The starting design is a 73-residue minibinder set against protein phosphatase 1 regulatory subunit 7 from Pseudovibrio denitrificans. The target sequence used here may be a single domain of that protein.

Target: MQLNIVNFPFQNLEKIMELKLLERLQLSSRKLIDLNGIENLHNLVELDIANSPKLECLLKLDECKLLESVIFNSCKKISDLSALGALPKLKKAHFIDCGKIKSLEPLVNSNLLEEIIFTGDTIIEDGNISPLTSITQIKKAALAKRRHYTHTADEVIS

Starting design: MKLDGFPTKDTNFVAVNKKTGKEYDVRFDEEDTLYAIIDGKEIVLLPANTDEDYTEASGILLDGTQFVFKLLN

The predicted pose of the binder on its target:
């Protein structure tokens, strides 16, 4: 089952926790703050969240053990990627026009990653791209050009 | 009766249960949350695309019940 929900009117995902057959969820929300309730969506393979300026906390996302793709677009408050580091099947992570992400260190063991995009307004605050250099499966990478970054996108692909 | 995107508070429309064909009045609150009026009760109706191509503007209840929007004139 797949859904694209626009203008989601709640601060978390508890109201849709009974939609357990969801495999692909797209949503946008001016009100969403965290992902509480997502731990009930055990079949989730793709999560795509756009235009969600209050979304800050990604806790509970690590309970989605089948998750392969996470896409965030215009989610300015996301800063901590710790929940992504525990995802055993993660292949794609996009952060387009997001804000200041503190560190990529949570991704150091995300060994199945194939595609990484940190573009537009997205800034890796510590500039340390080295966690991605040990991931041999990366086939596609895009980074905004930032003087404090330790590596370029091309150096991550190889 | 095609919508140009999702309906707004200025759109004259009803919500139609996709399985039963029953029509229900709708209301937006002050925070732009959409409700269907079902048996005298306001039930949250999430604007959503449910088709394979994400092109049909429709609605879903929290329990998964699917609706379509019908323009009135």
């Amino acid at each position: 089952m797949q859904l694209n929900i626009v203008n989601f009117p709640f601060q978390n995902l508890e109201k849709i926790m009974e939609l357990k057959l969801l495999e692909r969820l797209q949503l946008s929300s001016r009100k969403l703050i965290d992902l509480n309730g997502i731990e009930n969506l055990h079949n989730l393979v793709e999560l795509d969240i756009a235009n969600s300026p209050k979304l800050e906390c990604l806790l509970k996302l690590d309970e989605c053990k089948l998750l392969e793709s996470v896409i965030f677009n215009s989610c300015k408050k996301i800063s901590d990627l710790s929940a992504l580091g525990a995802l055993p099947k993660l292949k794609k992570a996009h952060f387009i026009d997001c804000g200041k992400i503190k560190s990529l260190e949570p991704l150091v063991n995300s060994n199945l990653l194939e595609e990484i995009i940190f573009t537009g307004d997205t800034i890796i605050e510590d500039g340390n791209i080295s966690p991605l250099t040990s991931i041999t499966q990366i086939k596609k990478a895009a980074l905004a050009k930032r003087r404090h970054y330790t590596h370029t996108a091309d150096e991550v692909i190889s | 009766m095609k919508l140009d995107g999702f309906p707004t508070k200025d759109t004259n429309f009803v919500a139609v249960n996709k399985k039963t064909g029953k029509e229900y009045d709708v209301r937006f609150d002050e925070e732009d949350t959409l409700y269907a009026i079902i048996d005298g009760k306001e039930i949250v109706l999430l604007p959503a695309n449910t088709d394979e191509d994400y092109t049909e503007a429709s609605g879903i209840l929290l329990d998964g019940t699917q609706f379509v929007f019908k323009l009135l004139n």

Every structure and outcome below is computed, and none rests on a binding measurement.

The binder's sixth strand lies along the target's N-terminal strand, with backbone hydrogen bonds from binder P47 to target V6 and from binder N49 to target N4. Around this pairing, binder L46 and A48 rest on target I5, binder F6 on V6, and binder T50 and I60 on L3. Binder Y54 covers target Q2, L3, N4 and Q26. In the target's loops, P9 meets binder T33 and L46, F10 meets binder V44, K15 meets binder L62, and K31 forms a salt bridge with binder E31.

Each variant carries one or two swaps in the binder and is compared with the template, the best design up to that point.

## Variant 1: P47M

P47M is a large predicted gain for binding. Like the proline, methionine hydrogen-bonds to target V6 through the backbone and packs against its side chain. Elsewhere, binder Y54 gains a hydrogen bond to the backbone of target L3, while binder L46 leaves target F8.

The contacts at position 47 do not themselves explain the gain. Proline, however, has no amide hydrogen and restricts the backbone, so replacing it plausibly allows more regular strand pairing. This variant becomes the template.

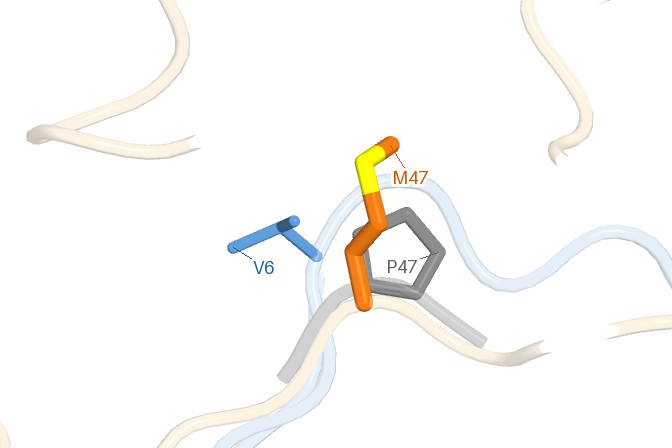
P47M beside target V6, with the old side chain gray, the new one orange and target residues blue, as in all the close-ups. In every panel, a dashed line is a polar contact in that particular model; the discussion ignores those that don't recur across predictions.

## Variant 2: D32A

With D32A, the binder is predicted to bind the target about as tightly as before. Position 32, in the fourth strand, makes a backbone hydrogen bond to target N7, and alanine keeps it. Binder L46 also regains contact with target F8. A bond made by the main chain can survive the loss of a carboxylate, which probably explains the tolerance. The template stays as it is.

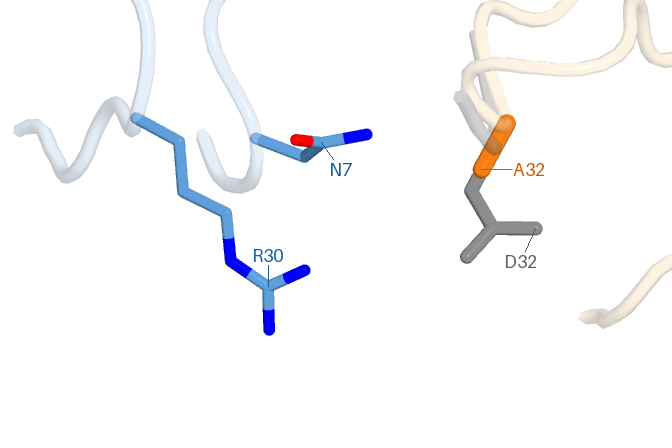
D32A with target N7 and R30.

## Variant 3: V44Y/M47V

With V44Y/M47V, computed binding comes out far weaker than for the template. Binder V44 packs against target F10 in the template, and M47 pairs with target V6. The variant has no reliable placement on the target, so its contacts cannot be read. Tyrosine may be too large beside F10, or valine too short to replace methionine, but the effects cannot be separated. Neither swap is kept.

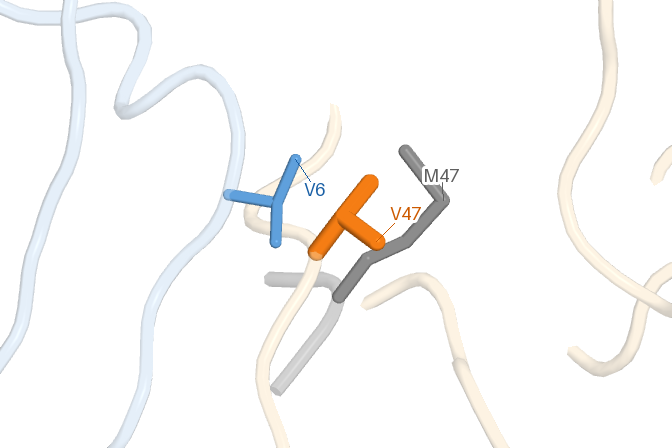
M47V with target V6.

## Variant 4: L46F

In this model, L46F appears to leave the binder much worse at binding the target. Leucine sits against target I5 and P9, and phenylalanine extends that reach to F8 and F10. Meanwhile, binder L62 loses target F10, and binder Y54 loses its hydrogen bond to the target L3 backbone.

The rigid ring may claim space at its neighbors' expense and shift the paired strands. A side chain can touch more of the target and still fit less well. Leucine stays.

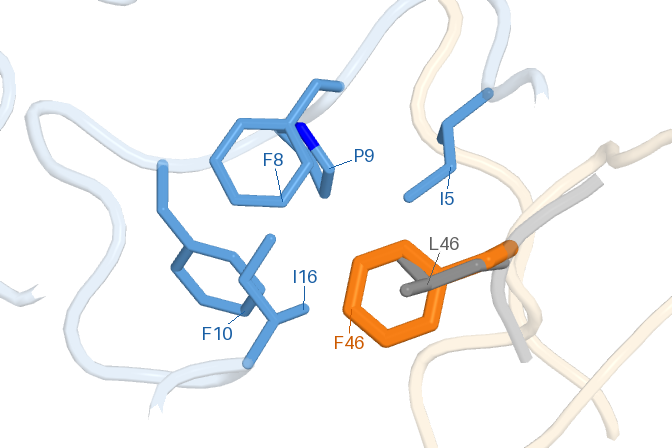
L46F among target I5, F8, P9, F10 and I16.

## Variant 5: A48M/D63N

A48M/D63N is predicted to disfavor binding strongly. Binder A48 rests on target I5, whereas the longer methionine meets L3 instead. Binder D63 only grazes target L19, and asparagine finds no lasting contact.

Binder L46 picks up target F8, but the strand pairing suffers: binder M47 stops packing on V6, N49 loses its side-chain hydrogen bond to N4, and D51 loses its backbone bond to Q2. Crowding at position 48 is a reasonable suspect, although D63N may contribute. The template is unchanged.

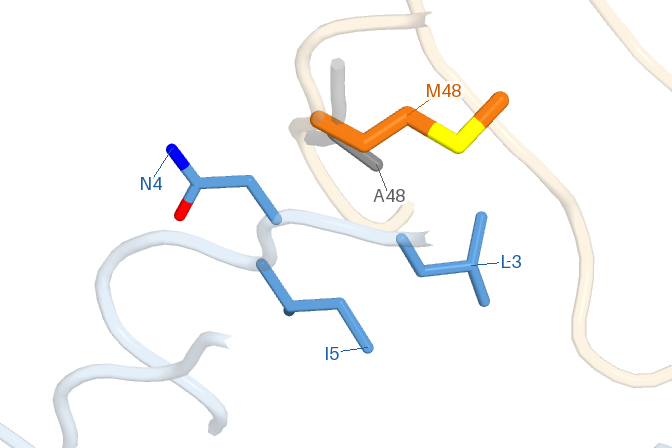
A48M with target L3, N4 and I5.

## Variant 6: N49D/Y54D

In the N49D/Y54D variant, the binder's modelled hold on the target is much weaker. Aspartate at 49 keeps the backbone pairing with target N4 but loses the side-chain hydrogen bond. Aspartate at 54 gives up all of tyrosine's contacts with target Q2, L3, N4 and Q26. Binder D51 and E52 also release Q2, while binder L46 gains target F8.

A short, charged side chain cannot cover a surface as a ring does, and aspartate lacks asparagine's side-chain hydrogen-bond donor. Either change could be costly, and both are discarded.

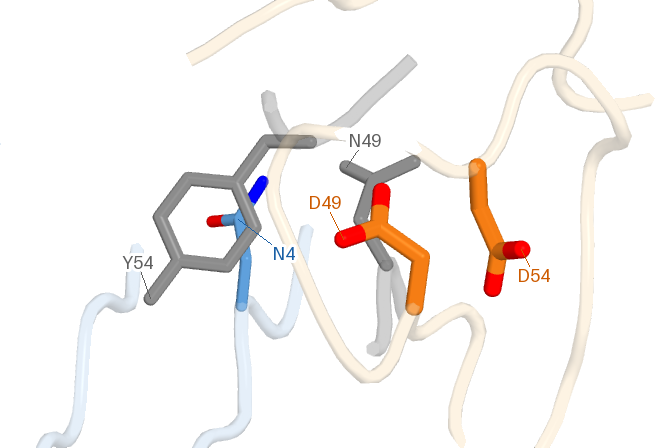
Y54D and N49D with target N4, the old binder superimposed on the new pose.

## Variant 7: T33M/N49H

T33M/N49H is a large loss for predicted binding. Methionine at 33 packs on target P9, as threonine does. Histidine at 49 keeps the backbone pairing with target N4, but its side chain merely rests against N4 where asparagine makes a hydrogen bond.

Binder D32 also loses its bond to target N7, M47 its packing on V6, and Y54 its bond to L3. Such scattered losses suggest that one or both larger side chains nudge the binder out of position. Neither is carried forward.

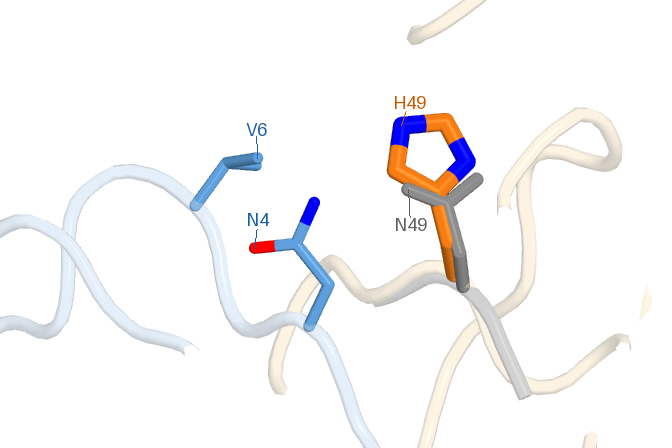
N49H with target N4 and V6.

## Variant 8: F6Y/D51S

With F6Y/D51S, the binder is expected to bind the target far less tightly. Tyrosine at binder position 6 still packs on target V6. Serine at 51 only brushes target Q2, losing the backbone hydrogen bond that aspartate makes. Binder L46 gains target F8, but M47 loses its packing on V6, N49 its side-chain bond to N4, and E52 its bond to Q2.

The added hydroxyl may sit poorly in a nonpolar spot, or serine may change the shape of its loop. The pair does not distinguish these explanations, and the template stands.

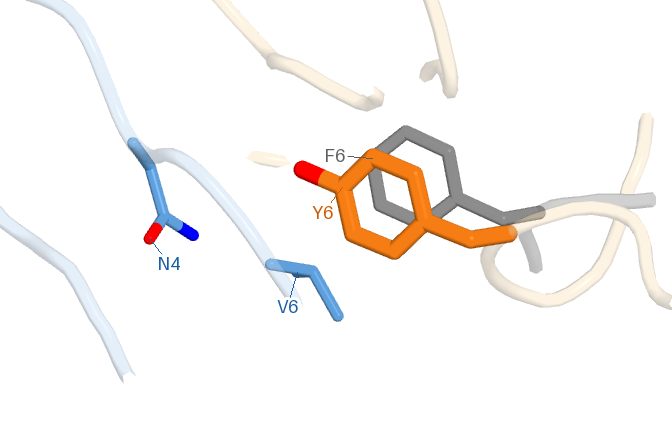
F6Y with target N4 and V6.

## Variant 9: T33W/Y54W

With T33W/Y54W, predicted binding falls far below that of the template. The swaps put tryptophan where binder T33 meets target P9 and where binder Y54 spans the target's strands. No trustworthy arrangement of the complex emerges. Excess bulk at either site could be responsible, but there are no contacts to confirm it. Both swaps are dropped.

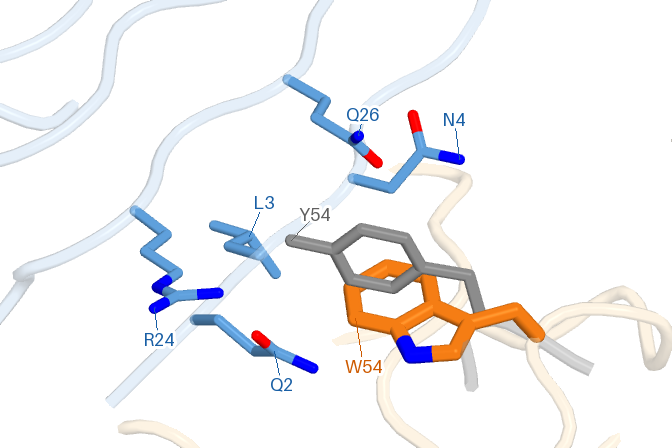
Y54W with target Q2, L3, N4, R24 and Q26.

## Variant 10: E31D/Y54F

In this model, E31D/Y54F leaves the binder better at binding the target. Aspartate at 31 preserves everything glutamate does: backbone hydrogen bonds to target N7 and R30, and packing and a salt bridge with K31. Phenylalanine at 54 gives up the hydrogen bond to target L3, but keeps tyrosine's packing and extends it to R24.

The nearby loop changes partners. Binder D51 and E52 release target Q2, binder T50 bonds to it instead, and E52 makes a backbone bond to target R24. Losing the hydroxyl may let ring and loop settle differently, and a shorter acid may make a less mobile salt bridge. The credit belongs to the pair, which enters the template.

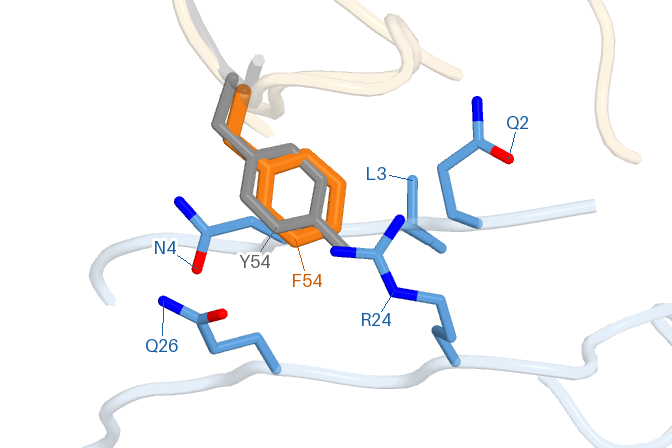
Y54F against target Q2, L3, N4, R24 and Q26.

## Variant 11: N49D/L62V

N49D/L62V disfavors binding to the target, according to the prediction. Aspartate at 49 again retains the backbone pairing with target N4 and forfeits the side-chain bond. Valine at 62 touches target F10 and K15, just as leucine does.

Binder T50 trades its bond to target Q2 for packing on L3, and binder E52 and F54 both lose target R24. These changes lie near position 49, which points to N49D without proving it responsible. The template is retained.

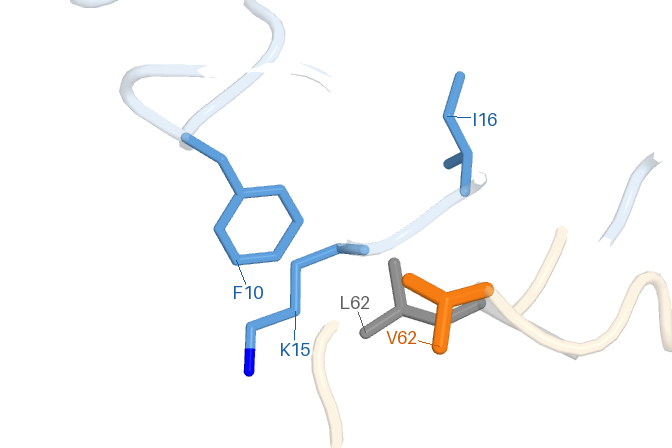
L62V with target F10, K15 and I16.

## Variant 12: M47L/L62V

In the M47L/L62V variant, the binder's predicted hold on the target is stronger. Leucine at 47 keeps the backbone pairing and packing with target V6. Valine at 62 keeps target F10 and K15 and now also meets I16, while binder A48 loses contact with target I5.

Leucine may offer methionine's nonpolar surface with less flexibility, and valine may let its loop sit closer to the target. Since L62V also appears in the preceding variant, it evidently does not ensure a gain, and neither swap is isolated here. Both join the template.

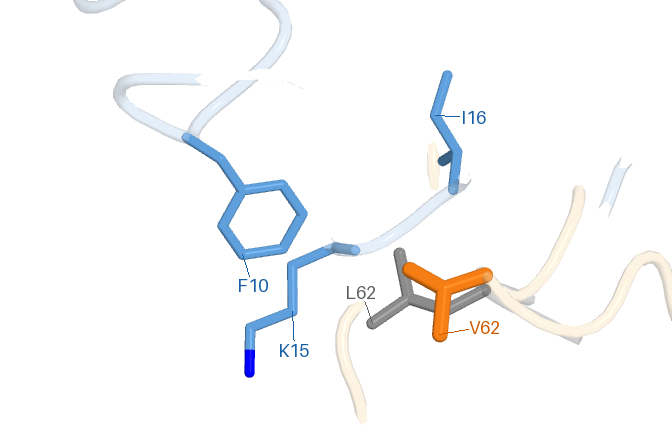
L62V near target F10, K15 and I16.

## Variant 13: D51H

D51H is a large predicted loss for binding. Both aspartate and histidine make only glancing contact with target Q2, so the change shows up in their neighbors. Binder N49 loses its side-chain bond to target N4, and binder T50 and E52 lose their backbone bonds to Q2 and R24. New packing of binder L46 on target F8 and A48 on I5 does not compensate.

Aspartate often stabilizes turns, and here it may shape the loop that presents those hydrogen bonds. D51 stays.

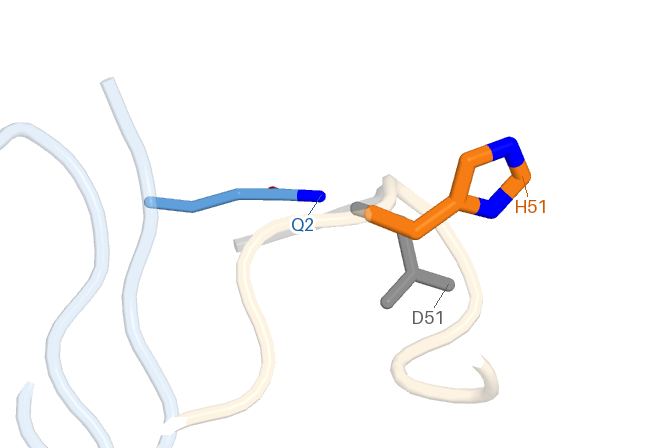
D51H beside target Q2.

## Variant 14: D31N

With D31N, the modelled binder appears to bind the target much less tightly. Asparagine is nearly the same shape as aspartate but carries no charge. The salt bridge with target K31 disappears, leaving only a faint contact, and the backbone bonds to N7 and R30 go with it. Farther away, binder L47 loses its packing on target V6 and T50 its bond to Q2.

Both glutamate and aspartate sustain this site's contacts, so negative charge is probably what anchors the loop. The template keeps D31.

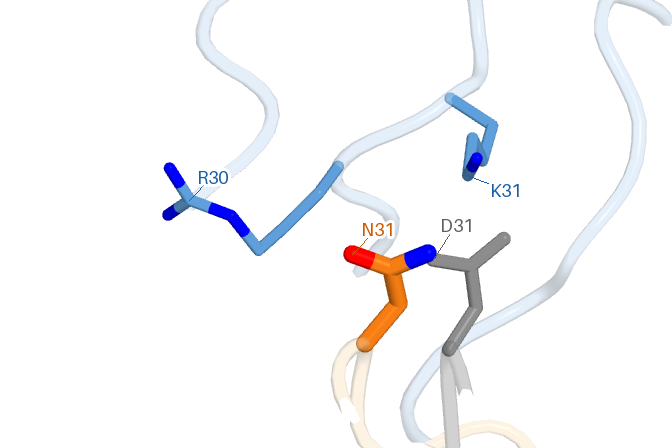
D31N with target R30 and K31.

## Variant 15: F6L

With F6L, computed binding comes out far weaker than for the template. Leucine still touches target V6. Binder L46, A48 and T50 gain packing on target F8, I5 and L3, respectively, but the backbone bonds from binder T50 to Q2 and E52 to R24 are lost.

The local contact does not explain so large an effect. Phenylalanine may fill its space in a way that supports the binder's shape or seating. It remains in place.

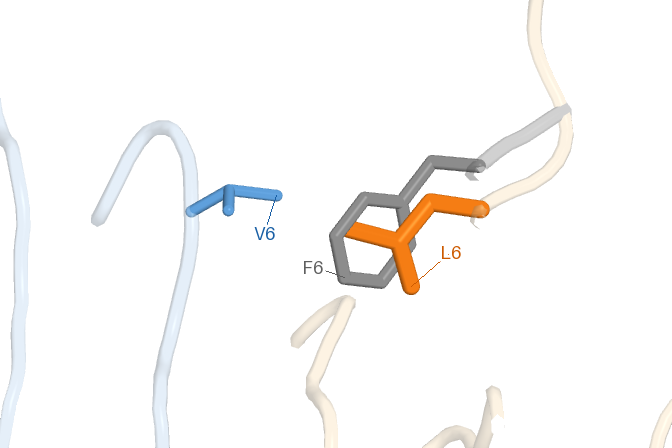
F6L beside target V6.

## Variant 16: L47Y

In this model, L47Y appears to leave the binder much worse at binding the target. Tyrosine keeps the backbone pairing with target V6 but no longer packs against it. The binder's own L3 comes into contact with V6, and binder D31 loses its backbone bond to target N7. The ring probably cannot occupy the space that suits methionine and leucine, so L47 is retained.

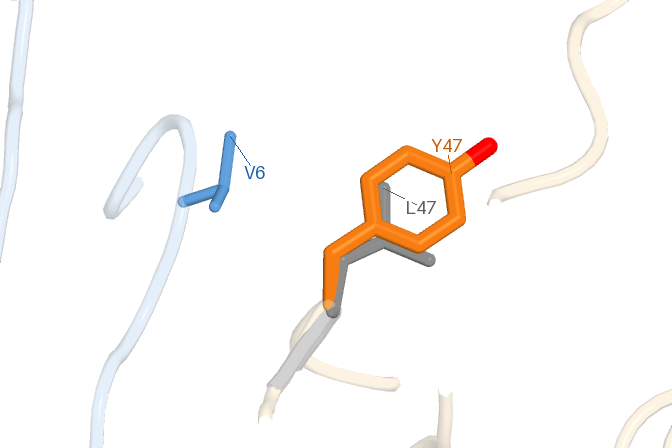
L47Y beside target V6.

## The resulting design

The best design overall is variant 12, which differs from the start by E31D/P47L/Y54F/L62V. Its predicted binding is far stronger than that of the starting design, and its interface is modelled with confidence.

Final design: MKLDGFPTKDTNFVAVNKKTGKEYDVRFDEDDTLYAIIDGKEIVLLLANTDEDFTEASGILVDGTQFVFKLLN

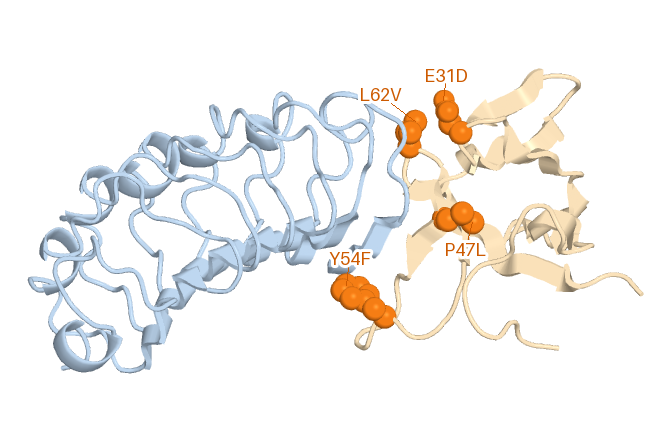
The whole final complex, with the target pale blue, the binder pale orange and the side chains that differ from the start shown as orange spheres.

## What this target wants from a binder

The predictions favor a binder that pairs a strand with the target's N-terminal strand, through binder positions 47 and 49. Position 47 suits leucine or methionine against target V6, and position 49 suits asparagine, whose side chain bonds to target N4. Nonpolar packing surrounds this pairing: binder F6 on target V6, L46 on I5 and P9, V44 on F10, I60 on L3, and V62 on F10, K15 and I16.

At one end, the predictions favor an acidic residue at binder position 31 facing target K31, while the side chain at 32 seems dispensable. At the other, they favor a phenyl ring at 54 across target Q2, L3, N4, R24 and Q26, with D51 retained in the adjoining loop.

They argue against proline or tyrosine at 47, phenylalanine at 46, leucine at 6, histidine at 51 and loss of the charge at 31. Larger residues at 33, 44 and 48, replacements for N49, and aspartate or tryptophan at 54 also look unfavorable, though these are seen only in paired swaps. Overall, the modelled interface favors side chains that fit closely and preserve its hydrogen bonds over those that simply add bulk.